User: Which surface of the target does this 67-residue minibinder cover? The target is a BadM/Rrf2 family transcriptional regulator from Dictyoglomus.

Target: MKLPTRSRYGLRALIYIAKNQKEENPVSVRKIAEAEEIPLRYLERIMRILSQKGYVRAEVGAEGGYYLSMLPENIKILDVVEALEGRINLVDCLHGIKCKRMAYCPTRPLWMEMTKSLKETLAKYTLADFLREEEKIK

Starting binder: NYDKDLDKFEKEIKKIIKNEKKFRKRAKFLYRMVKRAKKAKKGKKKMVKAAKQNLESLEEMIKKAEQ

The predicted pose of the binder on its target:
């Protein structure tokens, strides 16, 4: 089981935009990809999803780019992760997929508890919390 | 009219920048959003709606901090 790469890259991109747009025009996807070491084509897909969900807004034109459409304090980390990955469930039967063992599966309660714990941890954070954490790196 | 709404938002945001030291960075973020919306030729309605929602959220944060 691995942490989702798409979510890590999406969060890096959002943090980069939040830090850089307040001193510059919209942030180009190329600058994000270079600075955060994210494959450009993959980042473009991530940014499209984030734009569709209302976290960022694309600005058209020769010097186009992205800027945040929400205050960082309003960008919940759980919601961003679920926008990029879908609902967080550790096993298929938690996705509402029927399993012939569902009524008698002895380990299903464990996976439900682990999934709940993961969601509760993510729910503690907004994008703003990562900006404050980065300021403490000094 | 959208520009009149944006002018009202700008005035409120400038008041926050002047009076609310703790929230000054957030208010400058909204100020840039309003300025982009004023220059926008397309999608202005959505930008005005986003600016309004973010300003309301910031005002709620200020109220909460006063408690």
């Amino acid at each position: 089981m691995k942490l989702p790469t798409r979510s890590r890259y999406g969060l890096r991109a959002l943090i980069y935009i939040a830090k850089n747009q307040k001193e510059e025009n919209p942030v180009s996807v190329r600058k994000i990809a270079e600075a955060e070491e994210i494959p450009l084509r993959y980042l473009e897909r991530i940014m499209r999803i984030l734009s569709q969900k209302g976290y960022v807004r694309a600005e058209v034109g020769a010097e186009g780019g992205y800027y945040l459409s929400m205050l960082p304090e309003n960008i919940k980390i759980l919601d961003v992760v679920e926008a990029l990955e879908g609902r967080i469930n550790l096993v298929d039967c938690l996705h509402g997929i029927k399993c012939k063992r569902m009524a008698y599966c002895p380990t299903r309660p464990l996976w439900m508890e682990m999934t709940k714990s993961l969601k509760e941890t993510l729910a503690k954070y907004t994008l703003a919390d990562f900006l404050r954490e980065e300021e403490k790196i000094k | 009219n959208y520009d009149k709404d944006l002018d009202k938002f700008e005035k409120e945001i400038k008041k926050i920048i002047k009076n609310e030291k703790k929230f000054r960075k957030r208010a400058k973020f909204l100020y840039r959003m309003v300025k982009r919306a004023k220059k926008a030729k397309k999608g202005k309605k959505k930008m005005v709606k986003a600016a309004k929602q973010n300003l309301e959220s910031l005002e709620e944060m200020i109220k909460k901090a006063e408690q």

Advisor: The surface in question spans several loops, neighbouring strands and a short helical stretch, although the starting binder has no dependable placement on it. All structures and outcomes here are computed predictions, untested by measurement. Each mutant is compared with the reference, the best design so far.

User: With binder Leu30 to Phe and Arg36 to Phe, would it hold the target more firmly?

Advisor: Neither original residue has a defined partner. No, the predicted hold is less firm. The mutant also lacks a settled position, so contacts cannot explain the loss.

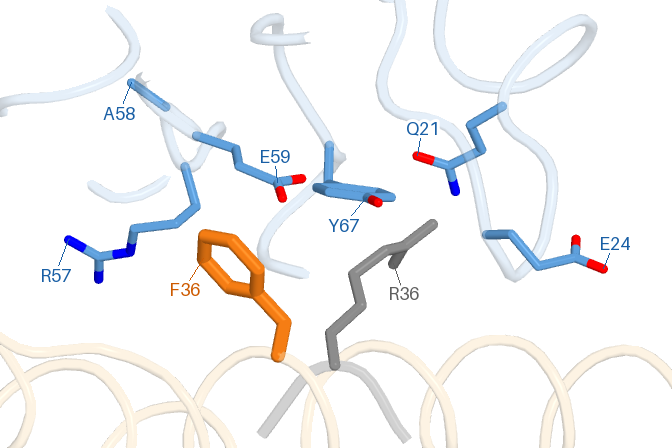
Binder Arg36 to Phe, with the old side chain gray, the new one orange, and target residues including Glu24 and Tyr67 blue. In every panel, a dashed line is a polar contact in that particular model; the discussion ignores those that don't recur across predictions.

User: Where does binder Lys39 to Arg stand relative to the reference?

Advisor: Lys39 has no reliable contacts to start from. The mutant is predicted to be level with the reference and is not kept. Arg39 forms a salt bridge with target Glu24, which brings no evident advantage.

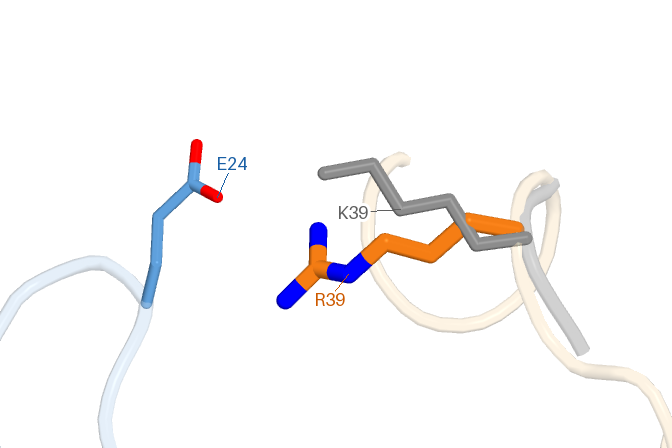
Binder Lys39 to Arg beside target Glu24.

User: Evaluate binder Asn54 to Phe.

Advisor: Asn54, in helix 3, has no assignable partner in the starting design. The mutant probably underperforms the reference. Its placement is uncertain too, leaving the cause unclear.

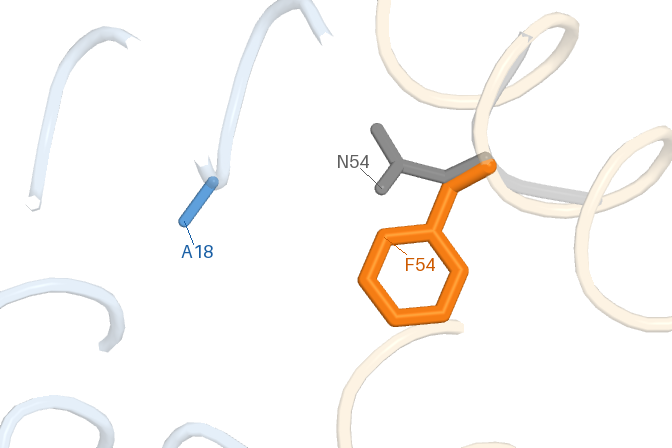
Binder Asn54 to Phe near target Ala18, with the old binder overlaid on the new pose.

User: Would you expect binder Arg26 to Gln to help engage the target?

Advisor: Arg26 sits in helix 2, again without defined contacts. Yes, the swap should help greatly, and this mutant becomes the reference. Gln26 rests against target Leu71 and Glu73 and hydrogen bonds to the latter. A shorter, neutral side chain may fit beside the hydrophobic leucine more easily while still offering the glutamate a polar partner.

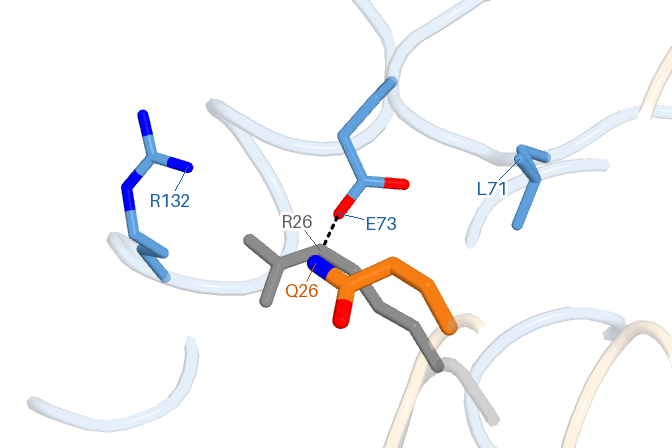
Binder Arg26 to Gln with target Leu71, Glu73 and Arg132.

User: Would binder Arg32 to Asp together with Lys42 to Tyr give a firmer hold?

Advisor: Arg32, in helix 2, lies against target Glu23, while Lys42, in a loop, has a backbone hydrogen bond with target Arg57. Yes, the modelled hold is firmer, and both swaps enter the reference. Both contacts persist, with Asp32 now bringing a like charge close to target Glu23, so they do not explain the gain. Reducing the binder's crowded positive charge might help, but neither swap can be credited alone.

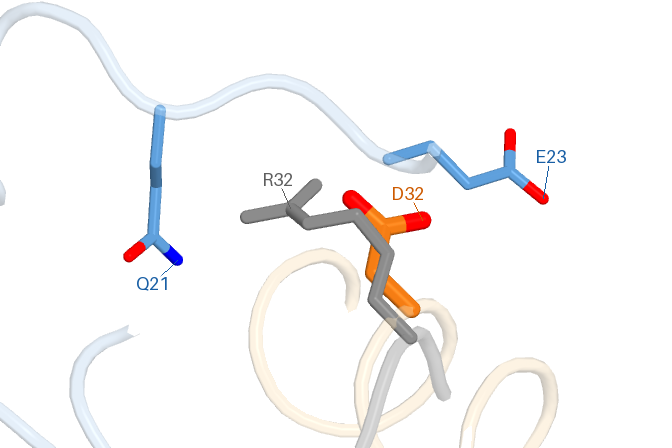
Binder Arg32 to Asp near target Gln21 and Glu23.

User: Where does the binder's Phe29 to Ile mutant stand?

Advisor: Phe29, in helix 2, nestles against target Leu68, Met70, Leu71 and Pro72. The mutant is predicted to fall far behind the reference. Ile29 keeps only target Leu71 and Pro72. Binder Met33 picks up target Met70, but binder Gln26 loses target Leu71. The smaller, branched side chain probably cannot span this hydrophobic patch as the ring does.

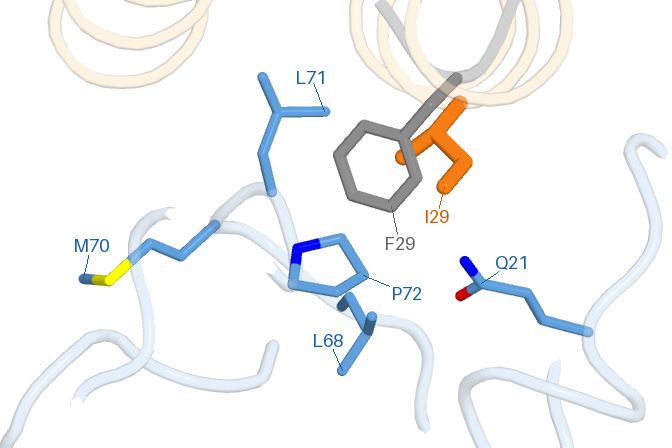
Binder Phe29 to Ile among target Leu68, Met70, Leu71 and Pro72.

User: How does binder Phe29 to Arg with Gly43 to Ala compare?

Advisor: Phe29 covers that hydrophobic patch, and loop residue Gly43 just grazes target Arg57. This mutant probably underperforms the reference by a wide margin. It has no reliable docking position. Placing a charge against nonpolar side chains is a plausible cause, though this pair does not separate the swaps.

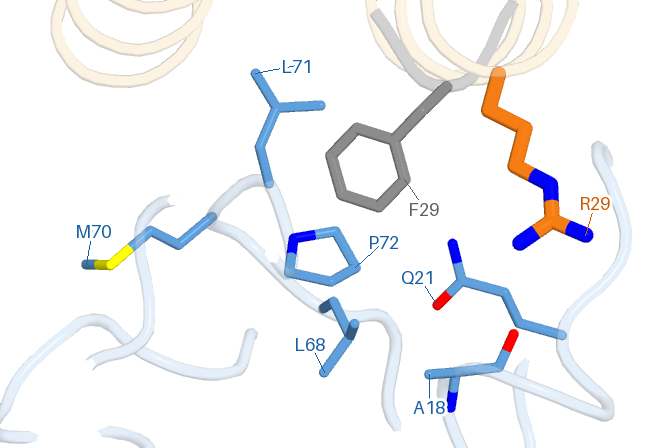
Binder Phe29 to Arg, overlaid on the earlier design's pose, near target Leu68, Met70, Leu71 and Pro72.

User: Should binder Met33 to Val plus Arg36 to Ile help engagement?

Advisor: Both are in helix 2. Met33 touches target Ser69, while Arg36 lies along target Tyr67 and hydrogen bonds to the backbone of target Glu23. No, the pair should hinder engagement severely. The binder no longer settles into a clear position. Valine and isoleucine are shorter, suit helices less well and offer no side-chain hydrogen bond, so either swap could be responsible.

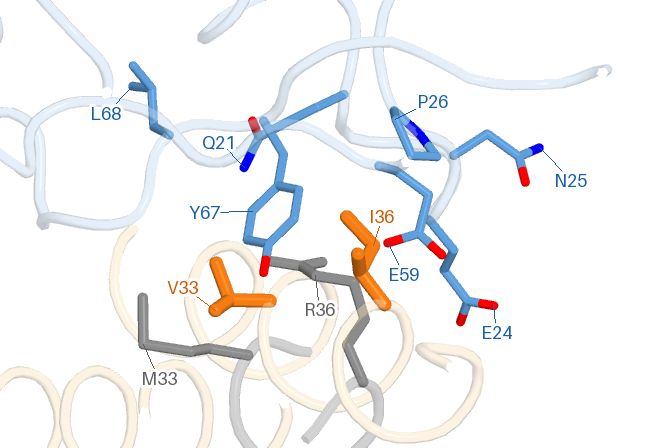
Binder Met33 to Val and Arg36 to Ile near target Gln21, Glu24, Tyr67 and Leu68.

User: If binder Ser57 were changed to Leu, would the grip be firmer?

Advisor: Ser57, in helix 3, hydrogen bonds to target Asn74. No, the predicted grip is much less firm. Leu57 still touches that asparagine but cannot make the bond, probably leaving a polar group against a bulky, nonpolar neighbour.

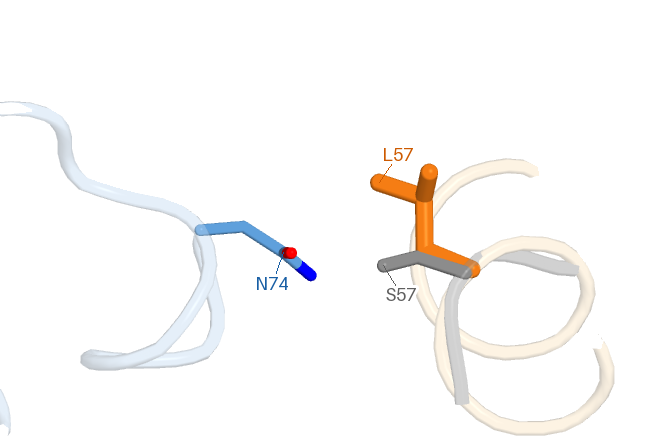
Binder Ser57 to Leu beside target Asn74.

User: Where does Ala50 to Leu place the binder?

Advisor: Ala50, in helix 3, only brushes target Ser69. The prediction puts this mutant level with the reference, which stays. Leu50 makes fuller contact with that serine, but binder Tyr42 loses its backbone hydrogen bond with target Arg57, and binder Asn54 no longer leans on target Leu71. The gain and losses may cancel.

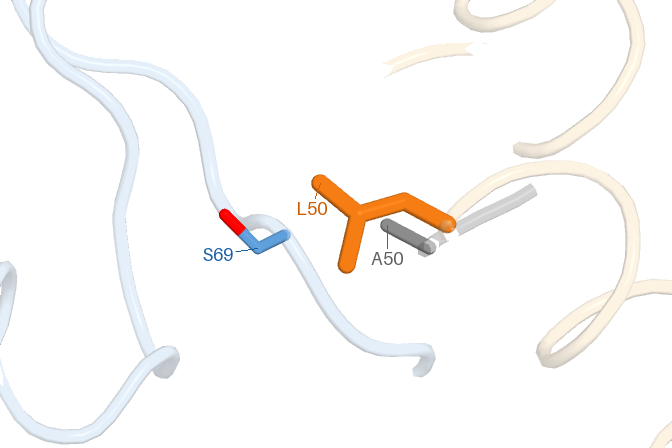
Binder Ala50 to Leu beside target Ser69.

User: Evaluate binder Asp32 to Gly with Lys49 to Arg.

Advisor: Asp32 sits against the similarly charged target Glu23, and Lys49, in helix 3, has no lasting target contact. The mutant probably matches the reference and is not carried forward. Gly32 hardly reaches the glutamate, and Arg49 finds no consistent partner. This suggests that aspartate itself is dispensable, with lost contact perhaps offset by reduced repulsion.

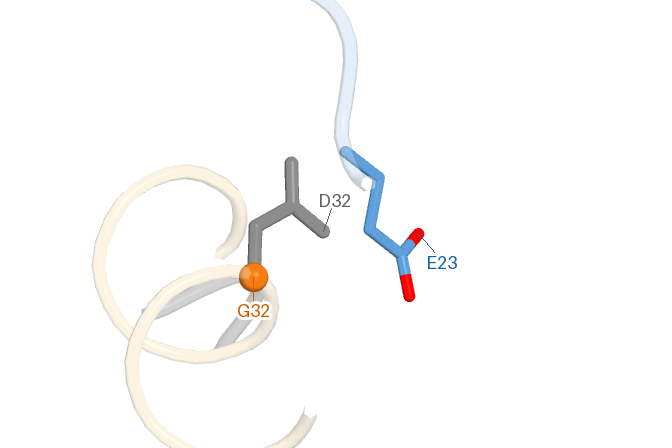
Binder Asp32 to Gly beside target Glu23.

User: Would you expect binder Phe29 to Arg on its own to help?

Advisor: The ring contacts target Leu68, Met70, Leu71 and Pro72. No, the swap should strongly hinder engagement. No dependable placement remains, so arginine here is damaging even without a change at binder Gly43. Its charged tip likely gives up water without finding a compensating partner on the patch.

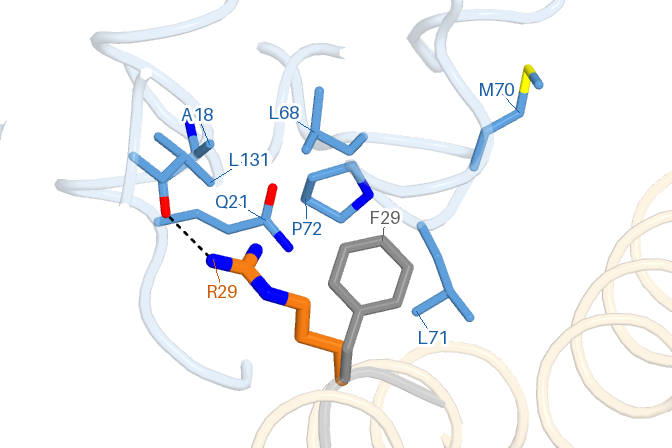
Binder Phe29 to Arg with target residues including Leu68, Met70, Leu71 and Pro72.

User: With Phe29 to Val and Met61 to Lys, would the binder hold on more firmly?

Advisor: Phe29 occupies the same patch, and Met61, in helix 3, rests on target Glu73. No, it is expected to hold far less firmly. Its position on the target becomes uncertain. Valine is probably too small, in keeping with the isoleucine result, but the lysine may contribute too.

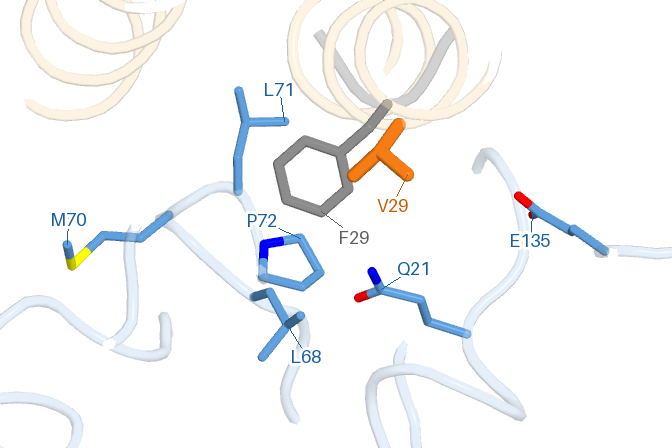
Binder Phe29 to Val near target Leu68, Met70, Leu71 and Pro72.

User: Where does binder Lys39 to Arg combined with Lys46 to Glu stand?

Advisor: In the reference, Lys39 in helix 2 forms a salt bridge with target Glu24, while Lys46 in helix 3 has no persistent partner. The mutant is predicted to be ahead and becomes the reference. Arg39 instead forms a salt bridge with target Glu23 and hydrogen bonds to its backbone. Glu46 lightly touches target Arg57, and binder Asp32 no longer holds its charge close to target Glu23.

Arginine's broad tip may secure the acidic loop, and glutamate may suit the nearby target arginine. Lys39 to Arg alone makes little difference in the starting design, so the gain could depend on Glu46 or on an already settled interface.

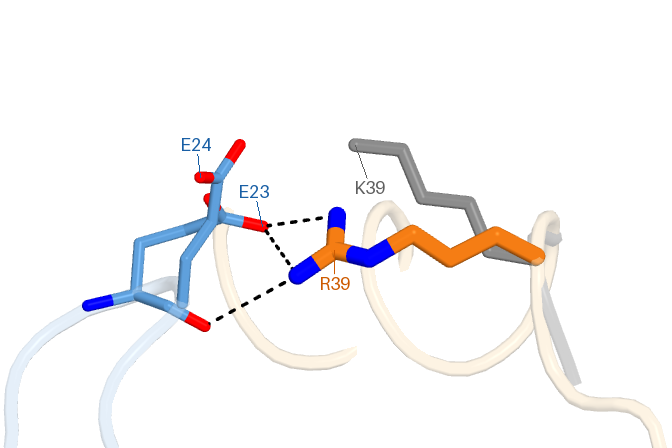
Binder Lys39 to Arg beside target Glu23 and Glu24.

User: Assess binder Asp32 to Arg with Glu46 to Lys.

Advisor: Asp32 contacts target Glu23, and Glu46 skims target Arg57. The mutant probably underperforms the reference badly. Arg32 still touches the glutamate, while Lys46 has no stable contact. Target Glu23 also loses its contact with binder Lys35, its backbone hydrogen bond from binder Arg36 and its salt bridge with binder Arg39. Extra positive charge may disturb this row of basic side chains, although the two swaps are not separated.

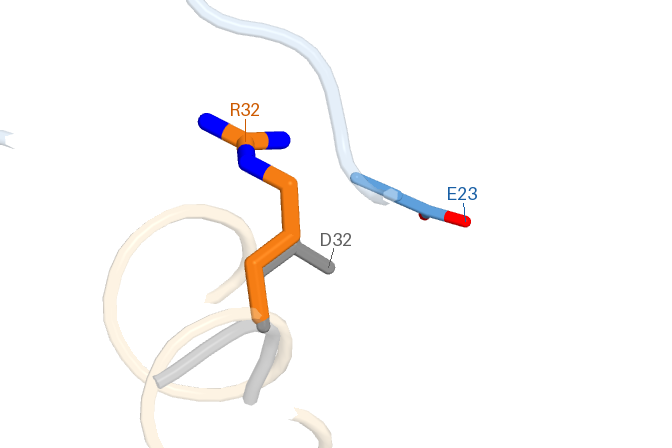
Binder Asp32 to Arg beside target Glu23.

User: Would binder Gln26 to Arg with Arg39 to Lys help engagement?

Advisor: Gln26 touches target Leu71 and Glu73, hydrogen bonding to the latter, and Arg39 engages both the side chain and backbone of target Glu23. No, the pair should hinder engagement greatly. Arg26 keeps both neighbours and forms a salt bridge with target Glu73, while Lys39 pairs with target Glu24.

However, binder Phe29 loses target Pro72, binder Lys35 loses target Glu23, and binder Arg36 loses its bond to that glutamate's backbone. Binder Asp32 again brings its charge near target Glu23. The new salt bridges seem unable to make up for a poorer overall fit, which either swap could cause.

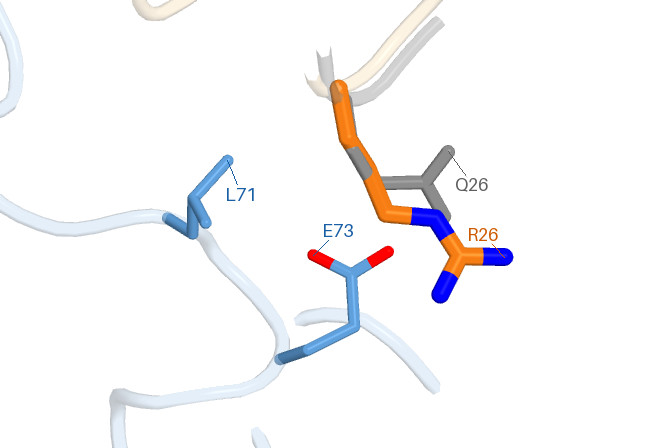
Binder Gln26 to Arg with target Leu71 and Glu73.

User: Which design is best overall?

Advisor: It is the one carrying Arg26 to Gln, Arg32 to Asp, Lys39 to Arg, Lys42 to Tyr and Lys46 to Glu. It is predicted to do far better than the start, with a confidently modelled interface.

Final binder: NYDKDLDKFEKEIKKIIKNEKKFRKQAKFLYDMVKRAKRAKYGKKEMVKAAKQNLESLEEMIKKAEQ

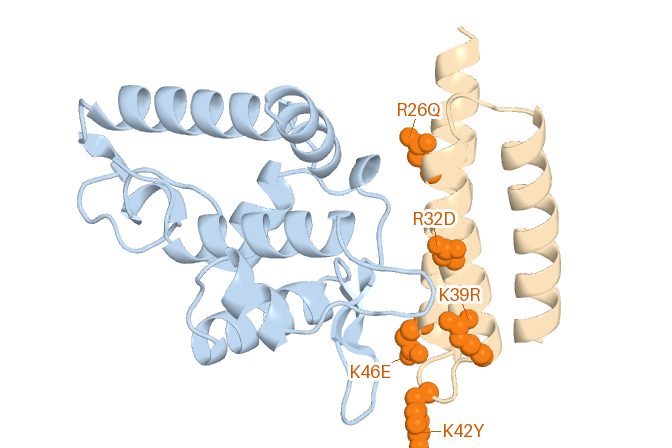
The whole final complex, with the target pale blue, the binder pale orange and side chains that differ from the start as orange spheres.

User: What does this target want from a binder?

Advisor: The predictions favor phenylalanine at binder position 29, spread over target Leu68, Met70, Leu71 and Pro72. Beside it, binder Leu30 meets target Leu71 and binder Met33 meets target Ser69. Around this core they favor neutral hydrogen bonding side chains: binder Gln26 to target Glu73, binder Ser57 to target Asn74, and binder Asn54 to the backbone of target Ser69 and Leu71.

At the acidic loop, the favored design has binder Arg36 and Arg39 bonding to target Glu23, supported by binder Lys35. Binder position 32 appears to accept aspartate or glycine. Binder Tyr42, Met47 and Met61 add contacts with target Val60, Arg57 and Glu73 respectively, though their individual value is untested.

The predictions argue against smaller branched or charged side chains at binder position 29, and against leucine at 57. Paired swaps also suggest, less certainly, avoiding branched replacements at 33 and 36 and a return to positive charge at 32 and 46. Glutamine is favored over arginine at 26, even though arginine can form a salt bridge there.